Mutations in a nanobody designed against an AAA family ATPase

The target was an AAA family ATPase from Gammaproteobacteria.

Target sequence: MKRVLIIGNSGSGKSWLSSRLSSLLQVKEVNLDSVVWEPGGYNQKRSQESIDRELEKLSTESSWVVEGVFGALAEKLVSSADTLIFLDLDWPLCEQSLLSRGSESSKQLDHELAEENFRALLKWASEYGSRTSKSSREFHHHLYAGFKGTKLHFTTREEVNAYVVSATC

Starting nanobody, numbered sequentially along the chain: QVQLVESGGGVVQPGRSLRLSCAASGFTISKNLMGWYRQAPGKQRELVAYIRPNPNTRRYADSVKGRFTISRDNSKNTMYLQMNSLKPEDTAVYYCARILLTYRRRVYWGQGTQVTVSS

Predicted starting complex, target first:
Amino acid sequence: MKRVLIIGNSGSGKSWLSSRLSSLLQVKEVNLDSVVWEPGGYNQKRSQESIDRELEKLSTESSWVVEGVFGALAEKLVSSADTLIFLDLDWPLCEQSLLSRGSESSKQLDHELAEENFRALLKWASEYGSRTSKSSREFHHHLYAGFKGTKLHFTTREEVNAYVVSATC
Amino acid sequence: QVQLVESGGGVVQPGRSLRLSCAASGFTISKNLMGWYRQAPGKQRELVAYIRPNPNTRRYADSVKGRFTISRDNSKNTMYLQMNSLKPEDTAVYYCARILLTYRRRVYWGQGTQVTVSS
């Protein structure tokens, strides 16, 4: 297991699992959000050319752990992955996770806008099972079902935790 | 094509005033959440003021409240930042911004205009 792709809804634990696997395998960790958004604050989207360049670079590298909800980007990496993990947790579990984390900003003026973004995130994540975009359960399942390499489908936090424990032992 | 062009920056003495302008094209300013950000040397870019499309609610960072006024002229598709009683701490590159509040905040910036407050 050298090139691991992790897909699933916001709040499904993708970042938690990615961090553990990155440490276990001693390989770079990439969040698809960081491919789409400029670093350093208010999430300015990168150009499509810059996004495509980063994906092309990853597709040629020998080892990585990549995670994200963006099925359009995941689709471009799936042929380069040797392992695909689908964190297919039910919405109540994802919602609980998101609510426990809250909004991202503590600055007063920024906090108001951060709260609005958080409510928009909750709404968007609640629609994962019903929307038809490439950032949907339907499309993530499509990627999983068609994947020819090693693939893992988890629907509970207990399954994910057990997998990490067994991998570390 | 969304474009934002800032102007009106310069070098001024403390206590003086400047008015920044932001000409927008490719969208209607009056229908969008608009803001001014600034980035001082060695600091992160920060939101200084914003104006909502409807109602036209204006908000300001505590550091500029009472001194800065955000406004817009819908007929010119232009936003303004009136900066009074300028302090050395206001020295920064100022950016006009269109703010989209989706599942992630998306911000479209102009090139920025330098404001320097020094004696």
């Amino acid at each position: 297991m050298k090139r691991v792709l992790i897909i699933g809804n916001s709040g499904s634990g993708k970042s938690w699992l990615s961090s553990r696997l990155s440490s276990l395998l001693q390989v770079k960790e990439v969040n698809l959000d960081s491919v789409v958004w400029e670093p350093g604050g208010y999430n300015q989207k990168r150009s499509q050319e810059s996004i495509d360049r980063e994906l092309e670079k990853l597709s040629t590298e020998s080892s990585w752990v990549v995670e994200g909800v963006f099925g359009a980007l995941a689709e471009k990496l799936v042929s380069s992955a040797d392992t695909l993990i689908f964190l297919d947790l039910d919405w109540p579990l994802c919602e609980q996770s998101l609510l426990s984390r809250g909004s991202e900003s503590s600055k007063q003026l920024d906090h108001e806008l951060a709260e609005e973004n958080f409510r928009a995130l909750l709404k968007w994540a609640s629609e994962y099972g019903s929307r038809t975009s490439k950032s949907s359960r339907e499309f993530h399942h499509h990627l999983y079902a068609g994947f020819k390499g090693t693939k893992l489908h988890f629907t509970t936090r207990e399954e994910v935790n057990a997998y990490v424990v067994s991998a570390t032992c | 094509q969304v474009q934002l062009v800032e102007s009106g920056g310069g070098v001024v003495q403390p206590g003086r005033s400047l008015r920044l302008s932001c000409a927008a094209s490719g969208f209607t300013i009056s229908k969008n959440l608009m803001g001014w950000y600034r980035q001082a040397p060695g600091k992160q870019r920060e939101l200084v003021a914003y104006i909502r499309p409807n109602p036209n609610t204006r908000r300001y960072a505590d550091s500029v409240k009472g001194r800065f006024t955000i406004s817009r002229d819908n007929s010119k598709n232009t936003m303004y930042l009136q900066m009074n009683s300028l302090k050395p701490e206001d020295t920064a590159v100022y950016y006009c911004a269109r703010i989209l509040l989706t599942y992630r905040r998306r911000v479209y910036w102009g090139q920025g205009t330098q404001v320097t407050v020094s004696s």

All structures and binding outcomes here were computed, and none was measured experimentally.

The first mutant carried V107->I in CDR3, where the valine rested against target Y42. Its predicted affinity came out even with that of the starting design, which remained the template. The isoleucine only grazed target Y42, N43 and Q44, and binder R105 lost its hydrogen bond to the backbone of target D110. The extra methyl group apparently found no useful packing.

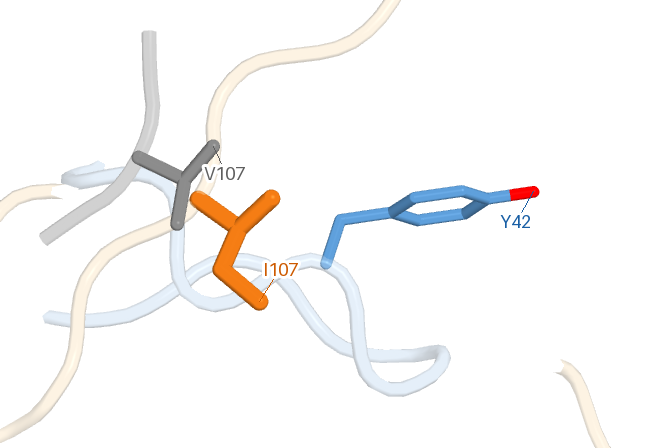
V107->I beside target Y42, with the old side chain in gray, the new one in orange and target residues in blue. Throughout, dashed lines are the polar contacts of just the one model drawn; the text follows the consensus of the predictions, so the two can differ.

I29->V shortened a CDR1 side chain that had no persistent contact with the target. Checked in silico, it looked like a wash and was not kept. The valine made no lasting contact either, so the missing methyl probably mattered little to the interface.

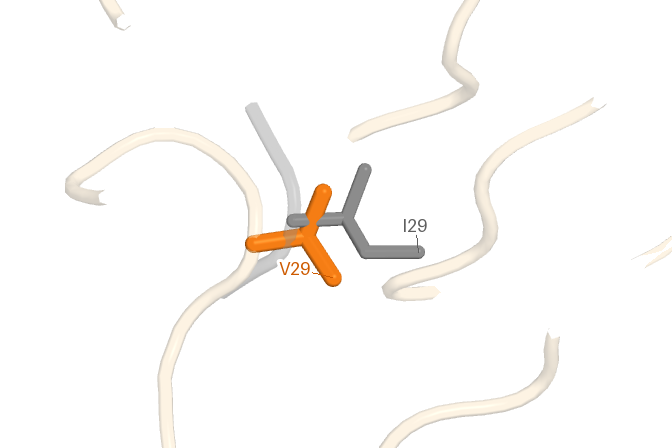
I29->V, with no target residue near enough to be drawn.

Y50->W, Y103->M and R106->P came together. In CDR2, Y50 lay against target L109 and L113 and hydrogen-bonded to E112. In CDR3, Y103 sat on target F70, L121 and W124, while R106 touched target W37, close to the like charge of K45. With these mutations, the binder was predicted to hold the target far less firmly. It could not be placed reliably, so there were no new contacts to read. A bulkier ring at 50, a lost ring at 103 or a proline constraining the loop could each have been responsible.

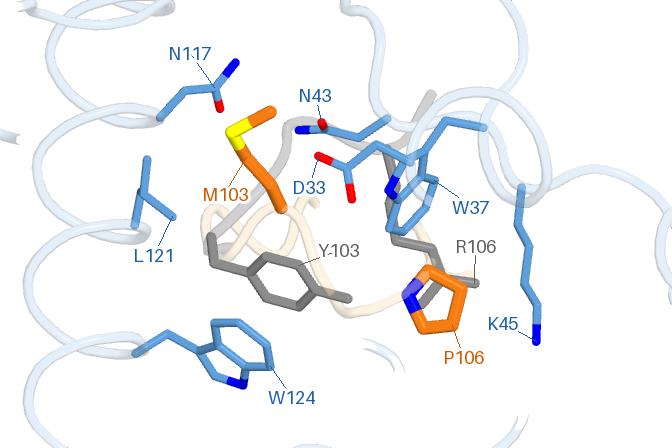
Y103->M and R106->P, with target residues including W37, K45, L121 and W124.

The next mutant combined Y50->F, Y103->W and R105->N. It changed the same two tyrosines, along with an arginine that lay against target Y42 and L113 and bound D110 by a salt bridge and a hydrogen bond to its backbone. Its computed affinity fell far behind the template's, and no dependable binding geometry emerged. Phenylalanine lacked the hydroxyl for target E112, asparagine lacked the charge for D110, and tryptophan may have been too large, but these effects could not be separated.

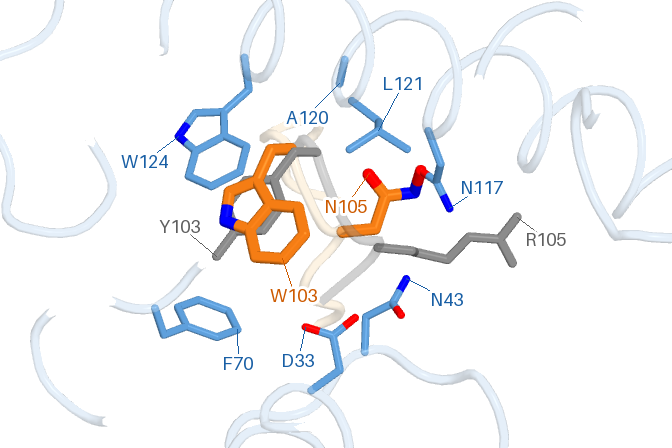
Y103->W and R105->N, with target residues including N43, F70, N117 and W124.

R104->L, R105->Y and R106->F replaced a string of arginines in CDR3. R104 had formed a salt bridge with target D33, touched W37 and hydrogen-bonded to N43. R105 had engaged target Y42, D110 and L113, and R106 had lain on target W37 near K45. In silico this looked like a major upgrade, and it became the template.

L104 now packed against target W37 and F70. Y105 lay against target L113 and N117 with a backbone hydrogen bond to N43, and F106 covered target V36, W37 and K45. Hydrogen bonds also appeared elsewhere, from binder Q39 to target Y42, from binder W109 to that tyrosine's backbone, and between the backbones of binder V107 and target N43. This rather aromatic surface probably suited hydrophobic side chains better than flexible, charged ones that are costly to bury, and the likely repulsion from target K45 was gone. The gain came despite the lost salt bridges, though this mutant alone could not apportion it among the mutations.

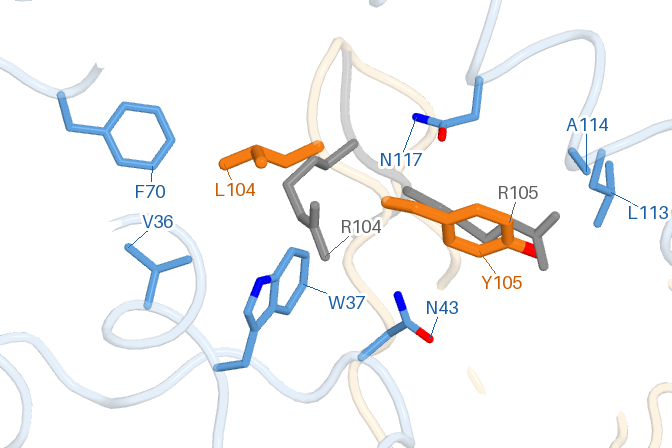
R105->Y and R104->L, with target residues including W37, N43, F70, L113 and N117.

V107->I was then made on the new template, where the valine touched target N43 and shared a main-chain hydrogen bond with it. The modelled binder held the target more firmly, and the mutation was carried forward. Isoleucine kept the same contacts, so the cause was not obvious, although it may have filled the space beside target N43 a little better. A mutation that had been neutral in the starting loop had become useful once its neighbors changed.

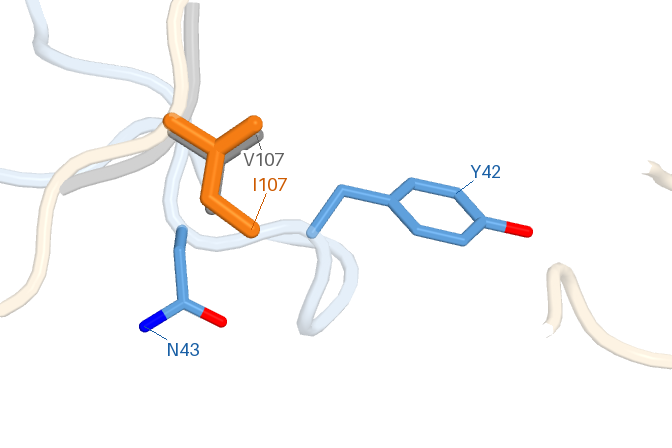
V107->I beside target Y42 and N43.

Y105->R restored the original residue at a position where the tyrosine leaned on target N117 and made backbone hydrogen bonds to W37 and N43. Set against the template, its predicted affinity came out far behind. Arginine retained the contacts with target N43 and N117 but not the bond to W37. This isolated the tyrosine as important in the remodelled loop, perhaps because its rigid ring helped hold the backbone in place.

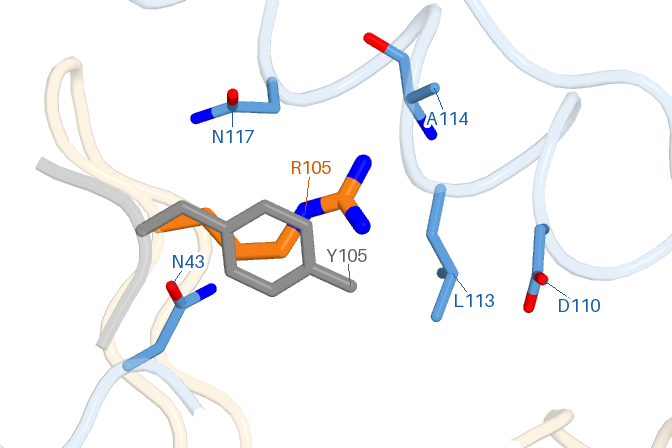
Y105->R, with target N43, D110, L113, A114 and N117.

T102->D altered a CDR3 residue whose backbone hydrogen-bonded to target N117. The calculation showed an upgrade, and this mutant became the template. Aspartate made the same backbone bond and gained no new partner, so the contacts did not explain the improvement. Aspartate often stabilizes turns, and it may have favored the bound shape of the loop.

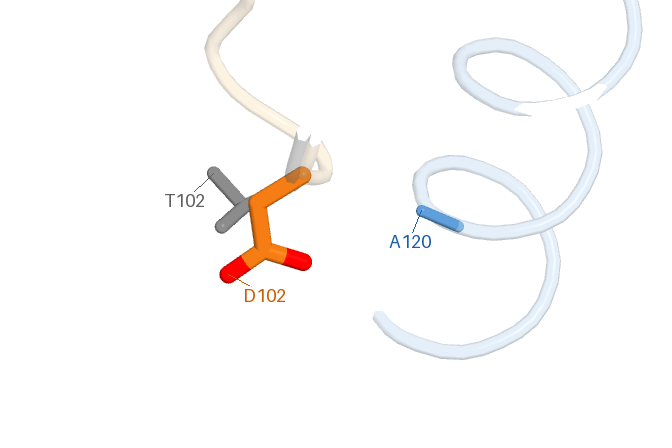
T102->D near target A120.

I99->V trimmed a CDR3 residue that only brushed target L113. With it, the binder was expected to hold the target much less firmly. The valine had no consistent contact, and the nanobody docked differently. That was a large effect for so light a contact, which suggested that the isoleucine also supported the conformation of CDR3.

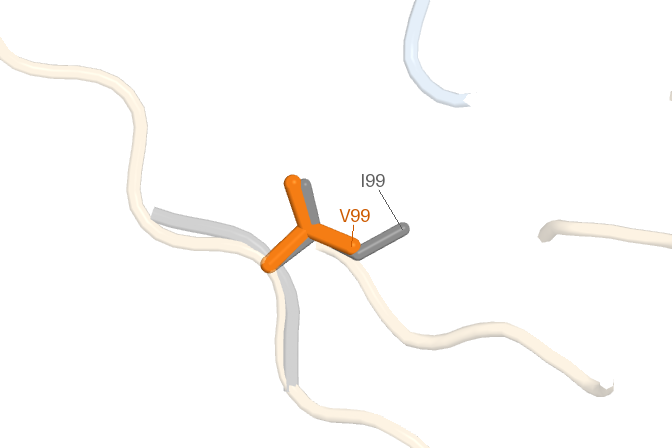
I99->V, with the old binder laid onto the new pose and no target residue near enough to be drawn.

N54->G removed a CDR2 side chain that made no sustained contact with the target. The mutant's predicted affinity trailed the template's by a wide margin, and its position on the target was uncertain. No lost contact accounted for this. Glycine may have loosened the loop that presented binder Y50, R52 and R59 to the target.

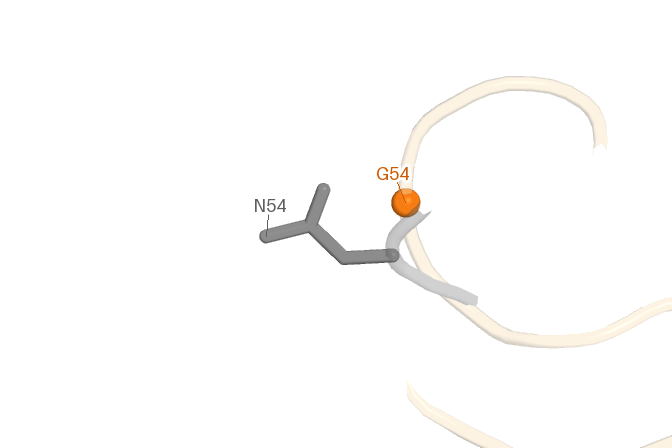
N54->G laid onto the template's pose, with no target residue near enough to be drawn.

I29->V was tried on the current template, where the isoleucine still had no regular partner on the target. In silico it again made no real difference, and the template stood. Valine likewise stayed out of the interface, so this position seemed to tolerate either residue.

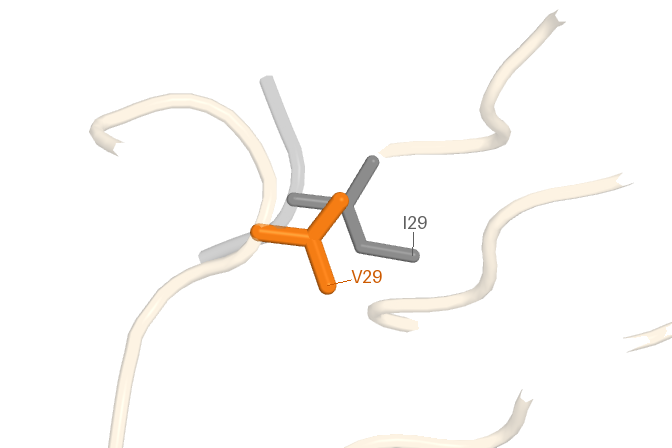
I29->V, with no target residue within drawing range.

Y50->I replaced the CDR2 tyrosine that spanned target L109 and L113 and hydrogen-bonded to E112. The binder's predicted hold became far weaker, and no trustworthy complex was obtained. Hydrophobicity alone was apparently insufficient here, since a short, branched side chain could supply neither a flat ring for the leucines nor a hydroxyl for the glutamate.

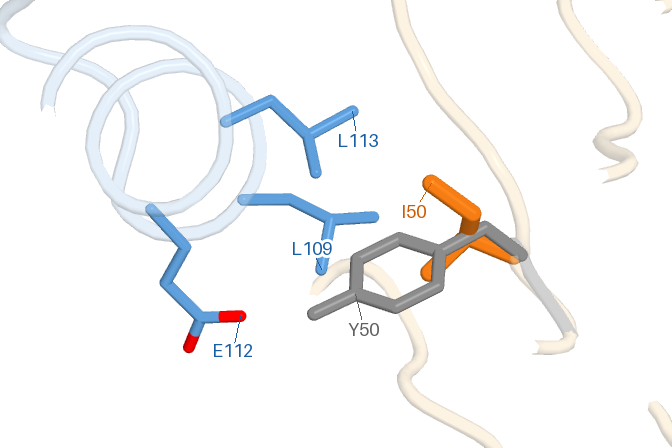
Y50->I laid onto the template's pose, with target L109, E112 and L113.

Y105->R was next tested with binder D102 present. The tyrosine still contacted target N117, with its backbone bonded to W37 and N43. Computed affinity again came out far behind the template's, and this time the mutant had no well-defined placement. The preference for tyrosine over arginine thus held with either threonine or aspartate at 102.

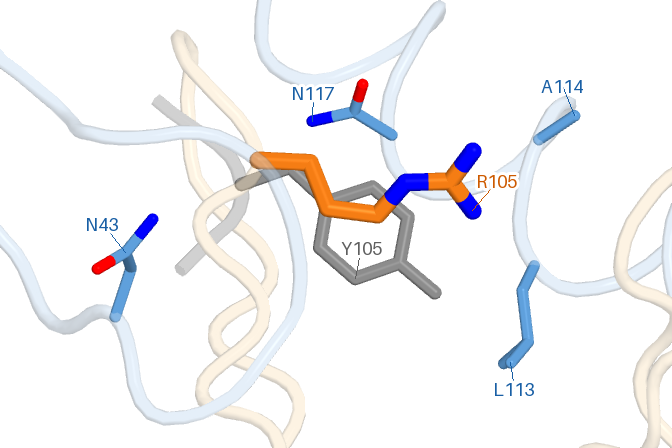
Y105->R, with target N43, L113, A114 and N117.

Y108->D put an acid in place of a CDR3 tyrosine that lightly touched target K45. Checked computationally, it looked like a severe downgrade. The aspartate made no stable contact, even with that lysine, and a new salt bridge between binder E46 and target K107 did not make up the loss. The ring may have mattered more for packing within the nanobody than for its marginal contact with the target.

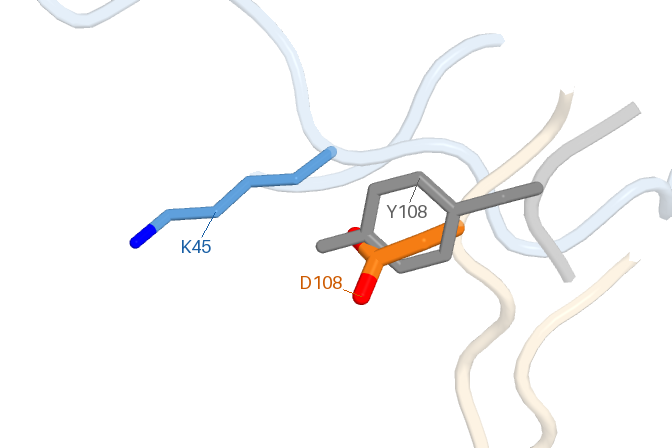
Y108->D near target K45.

R52->Y exchanged the CDR2 arginine that formed a salt bridge with target E116. In the prediction, the binder held the target far less firmly and could not be positioned with any certainty. Tyrosine could not reproduce the charge pairing, which was the simplest explanation. Unlike the CDR3 arginines, this one appeared to be well matched to its surroundings.

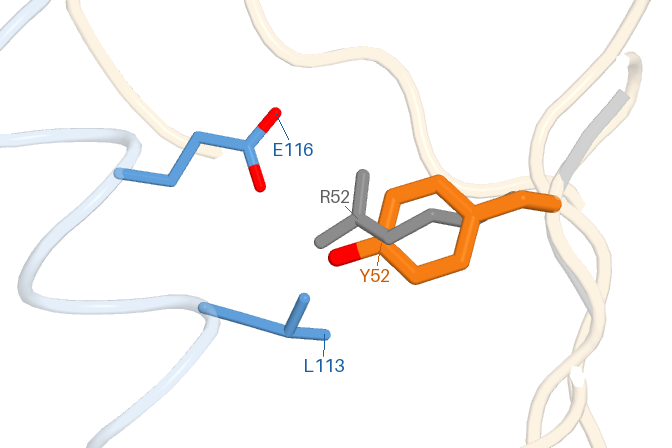
R52->Y laid onto the template's pose, with target L113 and E116.

S30->R, N54->G and L100->I changed one residue in each CDR, none of them in steady contact with the target. The predicted affinity fell well short of the template's, a large loss that left no reliable complex to inspect. N54->G had been very damaging alone and might have sufficed here, so little could be concluded about the other two.

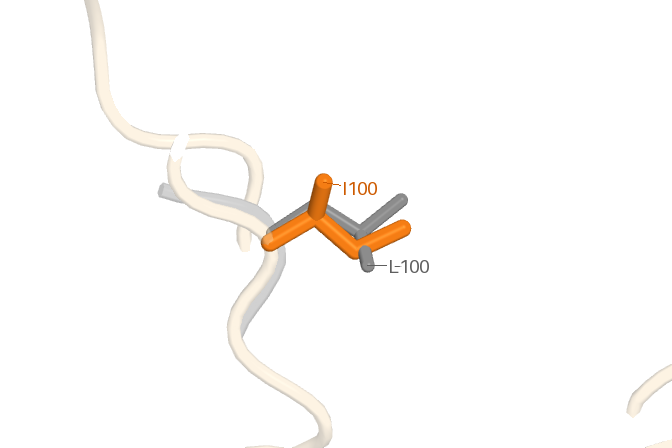
L100->I laid onto the template's pose, with no target residue near enough to be drawn.

N56->G and T57->R, at CDR2 positions without lasting target contacts, were combined with I107->V, where the isoleucine packed against target N43 and paired with its backbone. In silico this was a large downgrade. Neither new CDR2 residue engaged the target. V107 kept the main-chain bond but lost the packing, and binder Y105 lost its backbone bond to target W37. This fitted the earlier preference for isoleucine in the remodelled loop, although the CDR2 mutations may also have contributed.

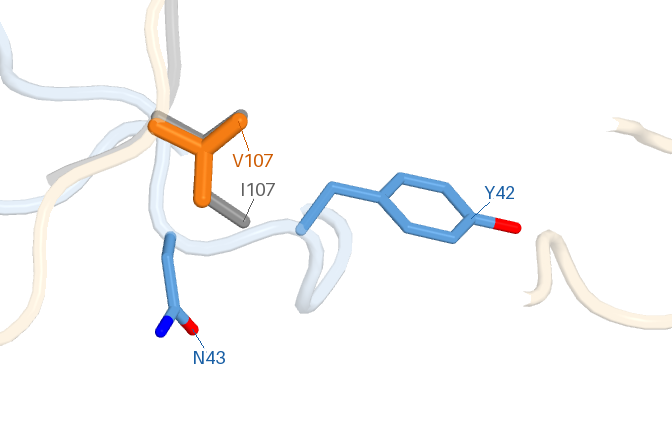
I107->V beside target Y42 and N43.

F106->W enlarged the CDR3 ring that lay across target V36, W37 and K45. With it, the modelled binder gripped the target far less firmly. Tryptophan still reached target W37 and K45 but no longer V36, and the backbone bond from binder Y105 to target W37 disappeared. The larger indole probably could not sit as the phenyl ring had, and disturbed the adjacent backbone.

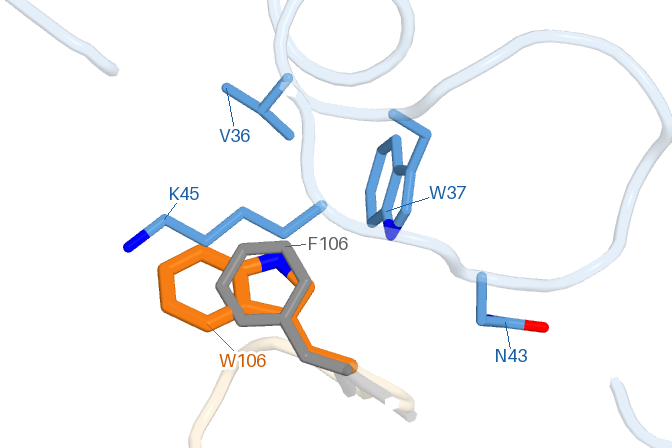
F106->W, with target V36, W37, N43 and K45.

The best design of the run carried T102->D, R104->L, R105->Y, F106 in place of R106, and V107->I. It had a confidently modelled interface and was predicted to bind far better than the starting nanobody.

Its sequence: QVQLVESGGGVVQPGRSLRLSCAASGFTISKNLMGWYRQAPGKQRELVAYIRPNPNTRRYADSVKGRFTISRDNSKNTMYLQMNSLKPEDTAVYYCARILLDYLYFIYWGQGTQVTVSS

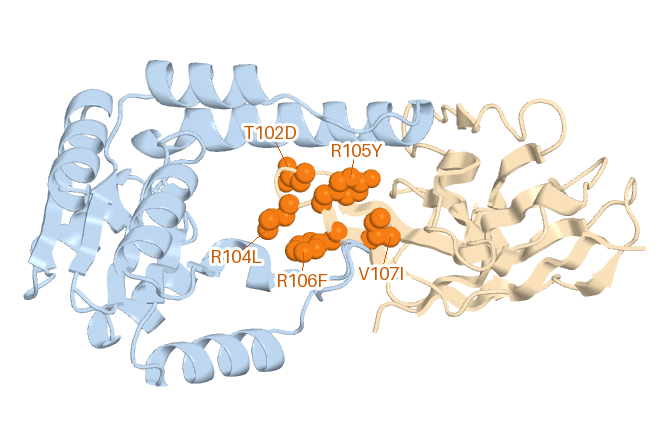
The whole final complex, with the target in pale blue, the binder in pale orange and the side chains that differ from the start as orange spheres.

Overall, the predictions favored a hydrophobic, largely aromatic stretch of CDR3. Binder Y103 lay on target F70, L121 and W124, leucine at 104 on target W37 and F70, tyrosine at 105 against target N117, and phenylalanine at 106 across target V36, W37 and K45. Backbone hydrogen bonds tied this loop to target W37, N43 and N117, and in that setting isoleucine was preferred at 107 and aspartate at 102. Framework residues Q39, R45 and W109 gathered around target Y42.

Along the target helix bearing L109, E112, L113 and E116, the favored designs matched both the leucines and the acids. Binder L33, L47 and L101 supplied nonpolar packing, Y50 offered a ring and a hydroxyl, and R52 and R59 paired with target E116 and E112, respectively. The predictions argued against giving up that tyrosine or the charge at 52, returning arginine to 105, or enlarging the ring at 106. They also favored keeping binder N54, I99 and Y108, which touched the target little or not at all, yet fared badly as glycine, valine and aspartate.